# Editing a minibinder against a surface-adhesin protein E-like domain

Target sequence: MRKIVLMILLTLVNSNAVAEWTQVGSKNQETDLTLYVDYETIQKKDDNARMWSLVDFETMQEEKTEPFSAKTHHEYECKNEKIKQLFYSLYNESMGGGTMTYSNSDAHEWASVLHKSQDEVLLKIACGKQI

Starting binder, 68 residues: MAKVEFPINLSEKDLKKAIKRFKRILKVIKKSNQNENLPKFDPAFINMLKQILPDLERELRRMLRRRR

Modelled complex:
């Protein structure tokens, strides 16, 4: 909540839109990963869609890693159920906070989206299909 | 623009922490995919994480060479 309010204030000063991260599903108990999407970034063109998503990591007990997050920009082929990464970046705080520590803008290949997978959830959201 | 980028002020300590994080994440993802009650992580997502790790390790080696 407070981080979202702070980001809104900073964006207003810079005249940029504030990212609105919506949680998808529950936190994965085996990995401590939580998946988010930004519905306002969905762009559809023909059979394709593009969308930003975020994966957030929490600190865990004795094997703890400090919290961090990754933002990813994907393109989807909606009928063929394919996904392609366009860009991803890492942040040293949760929810895209802190500083970017790595980014990659390499072109990636189209890959099939598996049924009952996290990418299928993302594809259905980006393509406007029922989950 | 460069395809893989690191910030100018990235420290050796931060880079070592990131490498440790990604080695652990890859292990727990494999465990998670064995659990039928959880959504699978797709090969594309796993491959993204696997590509990040060698990039981090290469940058660490570059930093260590410059100290010599």
């Amino acid at each position: 909540m407070r981080k979202i309010v702070l980001m809104i204030l900073l964006t207003l000063v810079n005249s940029n839109a504030v990212a609105e991260w919506t949680q998808v599903g529950s936190k994965n108990q085996e990995t401590d990963l939580t998946l988010y999407v930004d519905y306002e970034t969905i762009q559809k063109k023909d059979d394709n869609a593009r969308m930003w998503s975020l994966v957030d990591f929490e600190t865990m007990q004795e094997e703890k890693t400090e919290p961090f997050s990754a933002k990813t920009h994907h393109e989807y082929e909606c009928k063929n159920e394919k996904i392609k990464q366009l860009f991803y970046s890492l942040y040293n705080e949760s929810m895209g906070g802190g500083t970017m520590t790595y980014s990659n803008s390499d072109a990636h290949e189209w890959a099939s989206v598996l049924h009952k997978s996290q990418d299928e959830v993302l594809l259905k959201i980006a393509c406007g299909k029922q989950i | 623009m460069a395809k893989v980028e690191f910030p100018i002020n990235l420290s050796e300590k931060d880079l070592k922490k990131a490498i440790k994080r990604f080695k652990r994440i890859l292990k727990v993802i494999k465990k998670s995919n064995q659990n039928e009650n959880l959504p699978k992580f797709d090969p594309a997502f796993i491959n993204m994480l696997k590509q990040i790790l060698p990039d981090l390790e290469r940058e660490l080696r570059r930093m260590l060479r410059r100290r010599r």

The target is a surface-adhesin protein E-like domain-containing protein from Nitrosomonadaceae. The site spans a sheet carrying target L33, V55, F57, F68, Y88, L90 and Y102, bordered by loops and by helical Q118 and D119. The binder meets it with an N-terminal loop, two helices and their connecting loop.

Every structure and binding effect here is computed, not measured. Each mutant is built from and compared with the incumbent, the best design so far. Residues belong to the binder unless marked as the target's.

## F6→I, R21→L, I25→V

Judge this mutant: does binding to the target drop?

Prediction: Yes, steeply. In helix 1, L21 cannot keep arginine's salt bridge to target E66. Both L21 and V25 leave target F68 and lie against target F57 and M60. The pose shifts, I6 lets go of target Y102, and the N-terminal loop loses its backbone hydrogen bonds to target S103 and S105. The starting design stays.

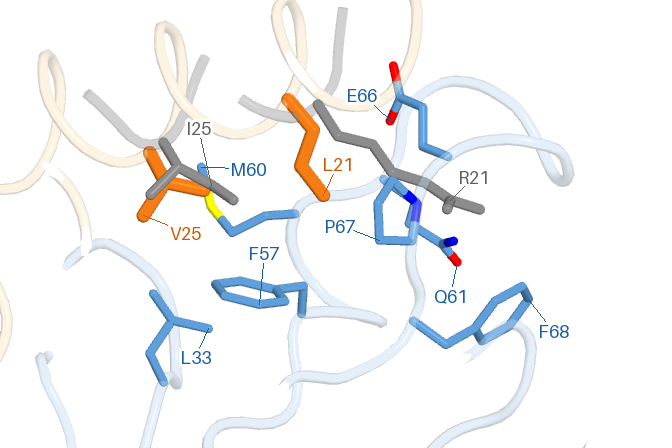
R21→L and I25→V near target F57, M60, E66 and F68, with old side chains gray, new ones orange and target residues blue. In every panel, a dashed line is a polar contact in that particular model; the description keeps to bonds found in a majority of the models.

## F6→V, K17→D, A44→E

Hypothetically, would these edits make the binder worse or better?

Prediction: Much worse, with no reliable placement on the target. K17 in helix 1 pairs with target E66, so aspartate plausibly turns attraction into repulsion. The mutant also shrinks a contact with target Y102 and adds charge near target Q85, leaving the cause uncertain.

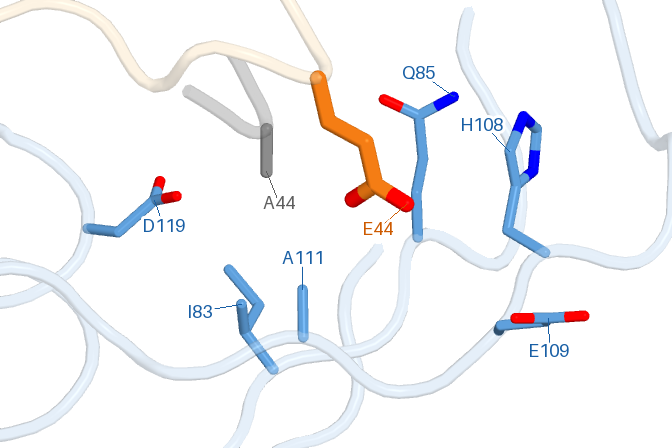
A44→E with target I83, Q85, A111 and D119.

## N35→L, I52→L

Is this pair deleterious to binding?

Prediction: Yes, severely, and the binding geometry becomes uncertain. Leucine cannot make the side-chain hydrogen bond that loop residue N35 offers target E30. In helix 2, I52 nestles against target Y88, L90 and Y102, where moving a branch might spoil the fit.

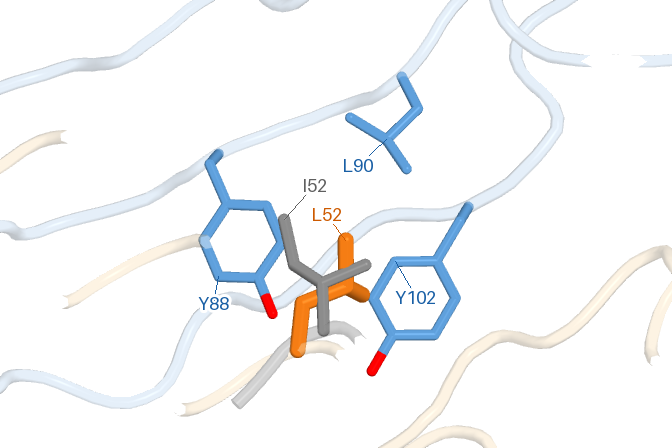
I52→L with target Y88, L90 and Y102.

## N35→S, K40→F

Judge this mutant: does binding fall?

Prediction: Yes, sharply, and no trustworthy complex emerges. Serine may be too short to reach target E30. K40 holds the connecting loop to target K116 and Q118 through backbone hydrogen bonds. Phenylalanine could make those too, so the old contacts do not settle the cause.

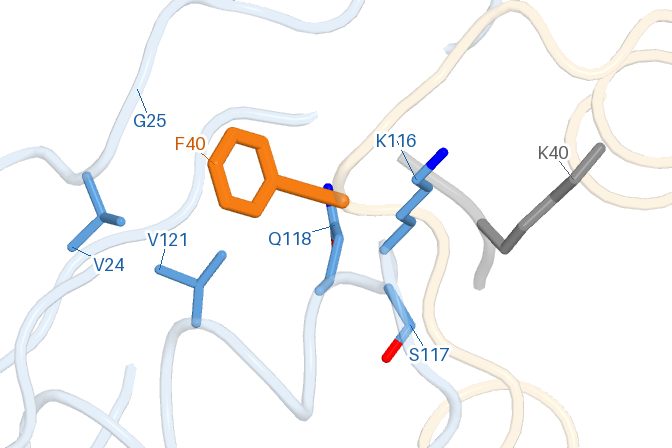
K40→F, laid onto the earlier design's pose, with target K116, S117 and Q118.

## F41→A, I52→S, D55→Q

Would these edits weaken binding or strengthen it?

Prediction: Weaken it greatly, leaving no dependable pose. Alanine removes the ring that the connecting loop sets against target T31, L33 and Q118. Serine and glutamine alter both the hydrophobic contact and the hydrogen bond that helix 2 makes with target Y102. Lost hydrophobic surface is a likely contributor.

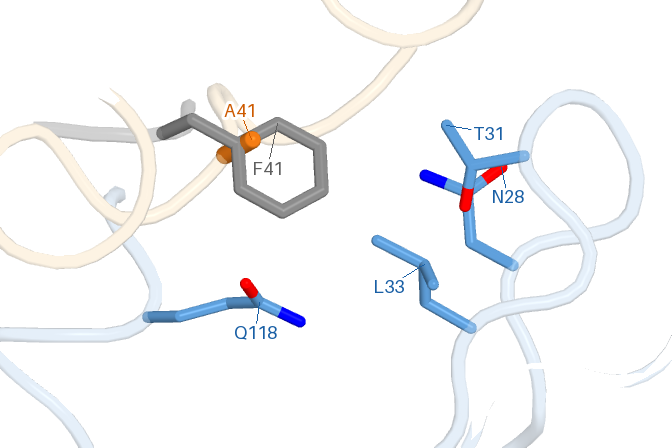
F41→A with target N28, T31, L33 and Q118.

## I52→Y, L56→F

Are these edits harmful to binding?

Prediction: Yes, very. Y52 keeps isoleucine's partners, and F56 settles against target L90 and Y102, where leucine only grazes the latter. Farther off, K17 and K31 lose their salt bridges to target E66 and E30. The added bulk may prop helix 2 up and disturb helix 1.

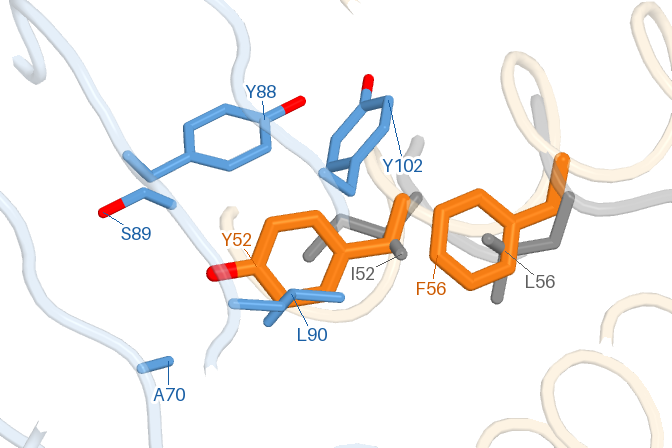
I52→Y and L56→F with target Y88, L90 and Y102.

## F22→L, L56→W

Judge this mutant: does binding drop?

Prediction: No, it climbs. L22 in helix 1 gives up phenylalanine's contacts with target F68 and L90. W56 in helix 2 covers target L90, T101 and Y102 and hydrogen-bonds to the target T101 backbone. Tryptophan offers both a broad ring and an NH donor, and the smaller L22 may make room for it, though neither edit is tested alone. Both enter the new incumbent.

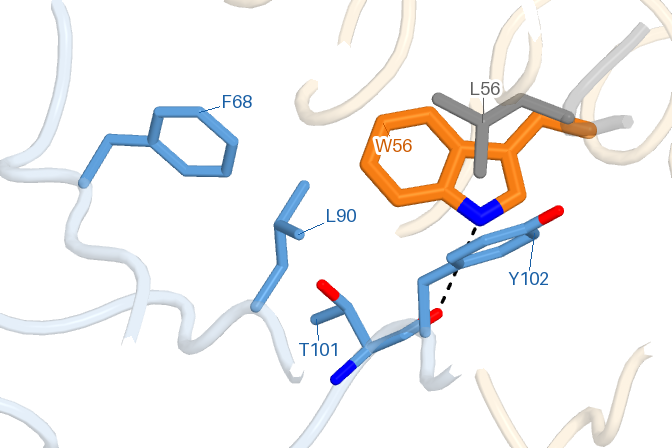
L56→W with target F68, L90, T101 and Y102.

## I29→Q, L38→S, P39→W

Hypothetically, is the binder worse or better with these edits?

Prediction: Far worse, with no convincing docked arrangement. I29 in helix 1 and P39 in the connecting loop only brush the target, while L38 rests against target E30. Replacing two hydrophobic residues and a rigid proline may unsettle the binder's own shape.

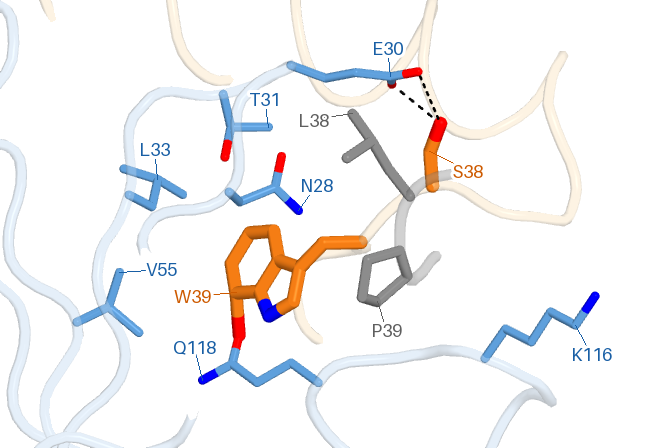
P39→W and L38→S with target E30, T31, L33, K116 and Q118.

## F41→H, M48→N, D55→E

Is this combination deleterious?

Prediction: Yes, strongly. H41 hydrogen-bonds to target Q118 but loses target T31. In helix 2, N48 trades methionine's packing against target Q85 for a hydrogen bond, and the longer E55 loses its bond to target Y102. The new polar contacts apparently cannot repay these losses.

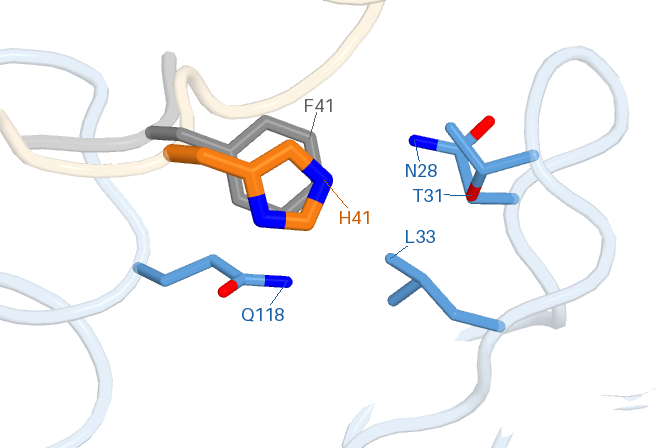
F41→H with target N28, T31, L33 and Q118.

## F6→Q, A44→V

Judge this mutant: does binding decline?

Prediction: No, it holds about steady. Q6 releases target Y102. At the start of helix 2, V44 skims target I83, Q85, A111 and D119, without A44's backbone hydrogen bond to target Q85. Neither lost contact seems essential, and the incumbent is retained.

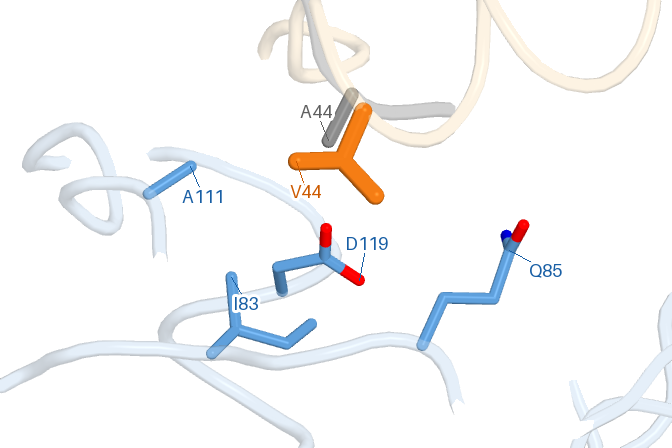
A44→V with target I83, Q85, A111 and D119.

## K17→R, D42→E

Would this pair make binding worse or better?

Prediction: Much worse. Position 17 has only slight contact with target E66 before and after. In the connecting loop, E42 keeps hydrogen bonds to target S117 and the target L114 backbone but loses the one to target D119. P43 also slips off target L114. With charge unchanged, glutamate's extra length is the likelier problem.

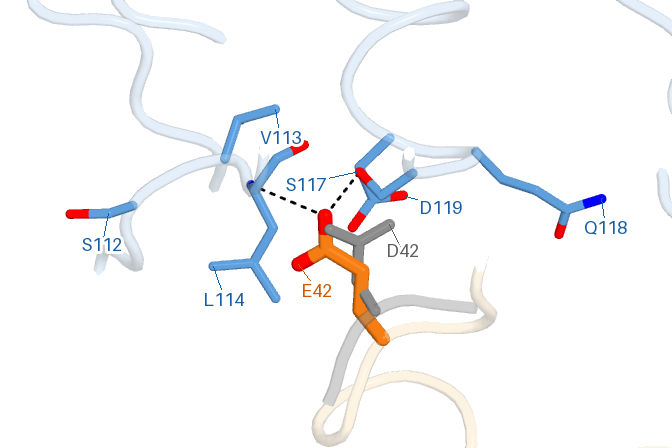
D42→E with target L114, S117 and D119.

## F6→M, V28→R, I52→V

Are these edits deleterious to binding?

Prediction: No, they are advantageous. M6 maintains contact with target Y102. R28 in helix 1 still touches target T31 and adds a salt bridge to target D32, which valine cannot do. V52 keeps target Y88, L90 and Y102 with less bulk. The salt bridge is a plausible source of the gain, but it is not isolated. All three edits pass into the new incumbent.

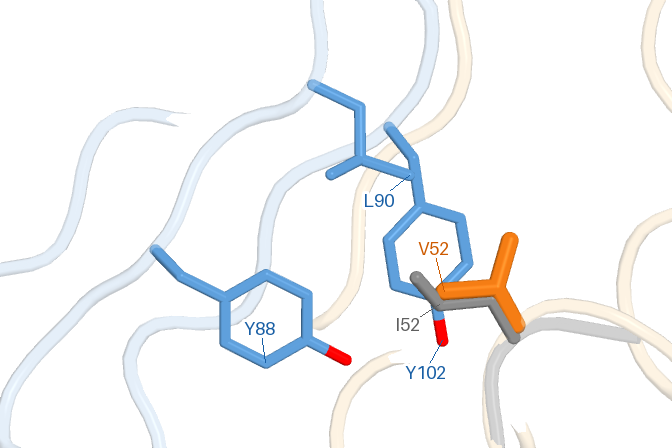
I52→V with target Y88, L90 and Y102.

## K3→N, E5→V, M48→N

Judge this mutant: does binding drop?

Prediction: Yes, it drops. N3 and V5 lose the backbone hydrogen bonds to target S105 and S103, suggesting that the N-terminal loop loosens. N48 bonds to target Q85, but the backbone hydrogen bond from position 48 to target Y88 disappears, as does Q51's bond to that tyrosine.

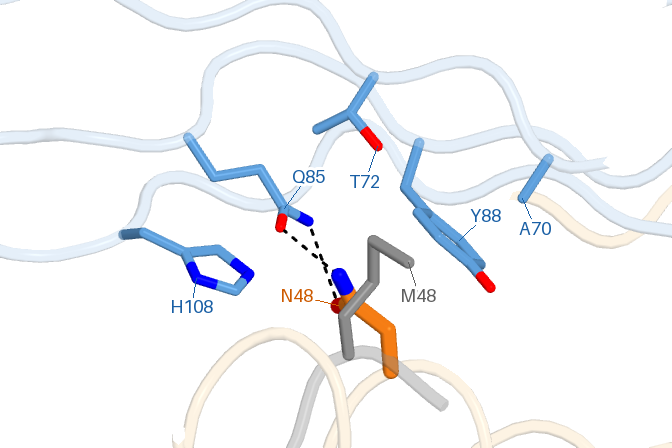
M48→N with target T72, Q85 and Y88.

## E5→F, F41→W, F45→L

Hypothetically, would these edits hurt binding or help it?

Prediction: Hurt it badly. F5 preserves the backbone bond to target S103. W41, though larger than phenylalanine, loses target N28 and T31, and L45 in helix 2 scarcely reaches target L33 and V55. K31 also loses its salt bridge to target E30. This patch seems sensitive to shape as well as hydrophobicity.

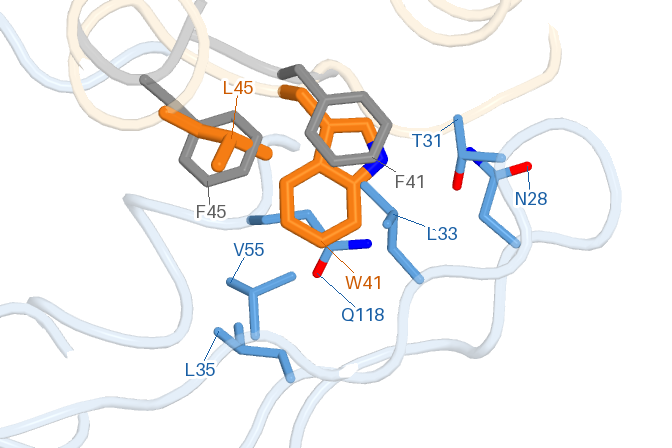
F41→W and F45→L with target T31, L33, V55 and Q118.

## E5→S, R21→N, D42→E

Is this mutant detrimental to binding?

Prediction: Yes. S5 drops the backbone bond to target S103. The short, neutral N21 forfeits arginine's salt bridge to target E66 and its hydrogen bond to the target P67 backbone. E42 again loses the bond to target D119 while P43 leaves target L114, reinforcing the suspicion that glutamate is too long.

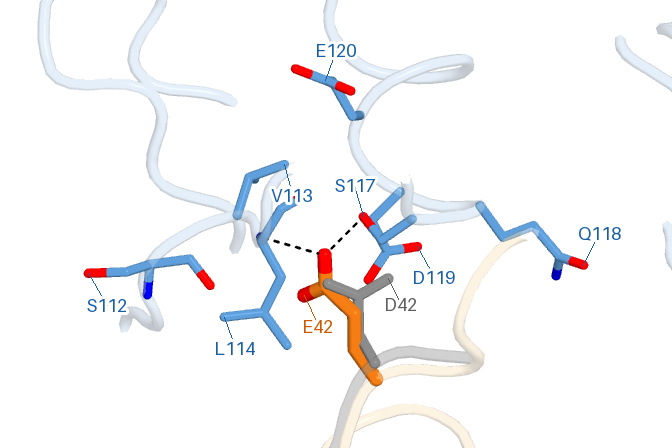
D42→E with target V113, L114, S117 and D119.

## F41→T, V52→L

Judge this pair: does binding fall?

Prediction: Yes, a long way. Small T41 makes only glancing contact with target L33 and Q118, and L52 loses target Y88. The N-terminal backbone bonds to target S103 and S105 go too. Both positions probably help seat the binder as a whole.

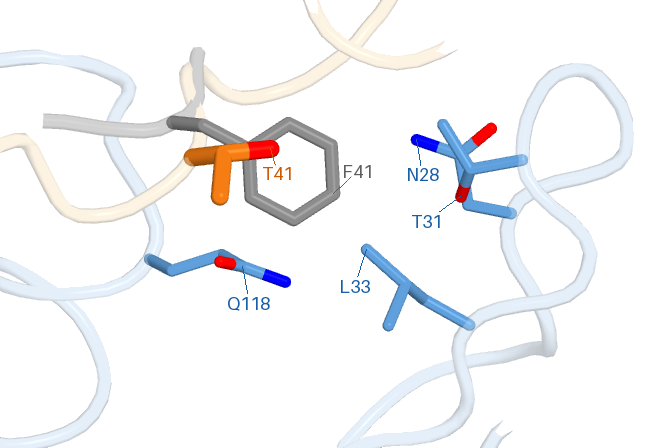
F41→T with target N28, T31, L33 and Q118.

## P7→D, F41→Y

Would these edits make the binder worse or better?

Prediction: Neither, to any clear degree. In the N-terminal loop, D7 touches target T99 in place of proline's partner, target M100. Y41 keeps all of phenylalanine's contacts and adds hydrogen bonds to target N28 and T31. Retaining the six-membered ring seems to preserve the fit, while the new bonds may merely replace bonds to water. The incumbent stays.

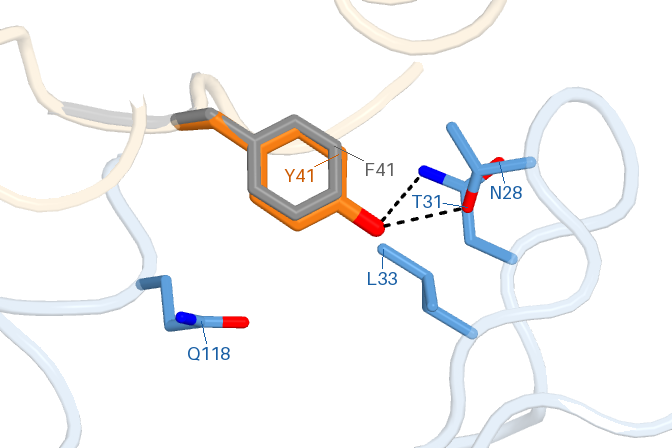
F41→Y with target N28, T31, L33 and Q118.

## E5→G, D42→P

Is this pair deleterious to binding?

Prediction: Yes, it is. Flexible G5 loses the backbone bond to target S103, and K3 loses its backbone pairing with target S105. P42 still touches target D119 but makes none of aspartate's hydrogen bonds. Removing a negative charge beside target D119 evidently does not offset the mutant's losses.

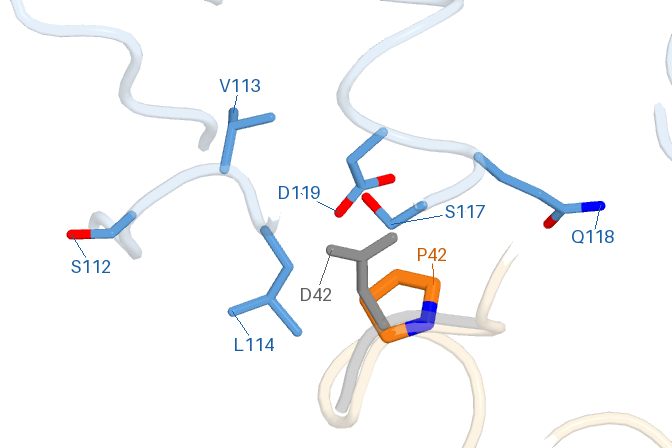
D42→P with target L114, S117 and D119.

## What this target wants from a binder

The best design carries F6→M, F22→L, V28→R, I52→V and L56→W. It is predicted to bind far better than the start, with a confidently modelled interface.

Final sequence: MAKVEMPINLSEKDLKKAIKRLKRILKRIKKSNQNENLPKFDPAFINMLKQVLPDWERELRRMLRRRR

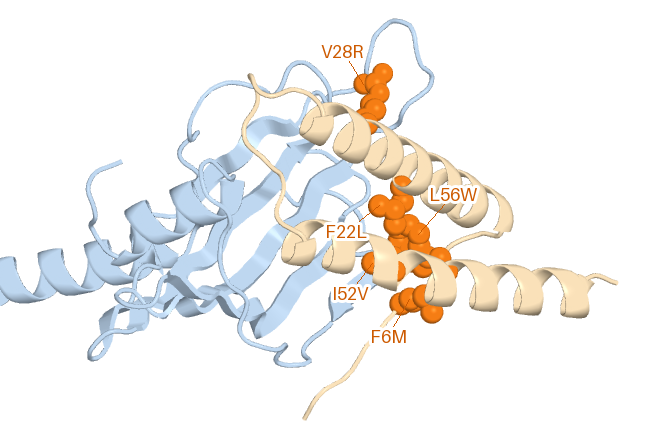
The final complex, with the target pale blue, the binder pale orange and side chains that differ from the start as orange spheres.

Every mutant combines edits, so preferences at single positions are inferences. The predictions favor a closely fitted hydrophobic center: F41, or a similar tyrosine, against target T31, L33 and Q118; F45 over target L33 and V55; I25 against target F57 and F68; and M48 beside target Q85 and Y88. Around target L90 and Y102 they favor a compact, β-branched V52 and a broad W56, accompanied by L22, with D55 hydrogen-bonding to the tyrosine.

At the rim, they favor long positive side chains facing acids: R21 to target E66, R24 to E63, R28 to D32 and K31 to E30. Position 42 appears to need a short aspartate for its hydrogen bonds to target L114, S117 and D119. Backbone pairing of K3, E5 and K40 with the target is worth preserving, while positions 6, 7 and 44 show some latitude.

The predictions disfavor mutants with a small residue, histidine or tryptophan at 41, glutamate or proline at 42, asparagine at 48, leucine, serine or tyrosine at 52, or an uncharged residue at 21.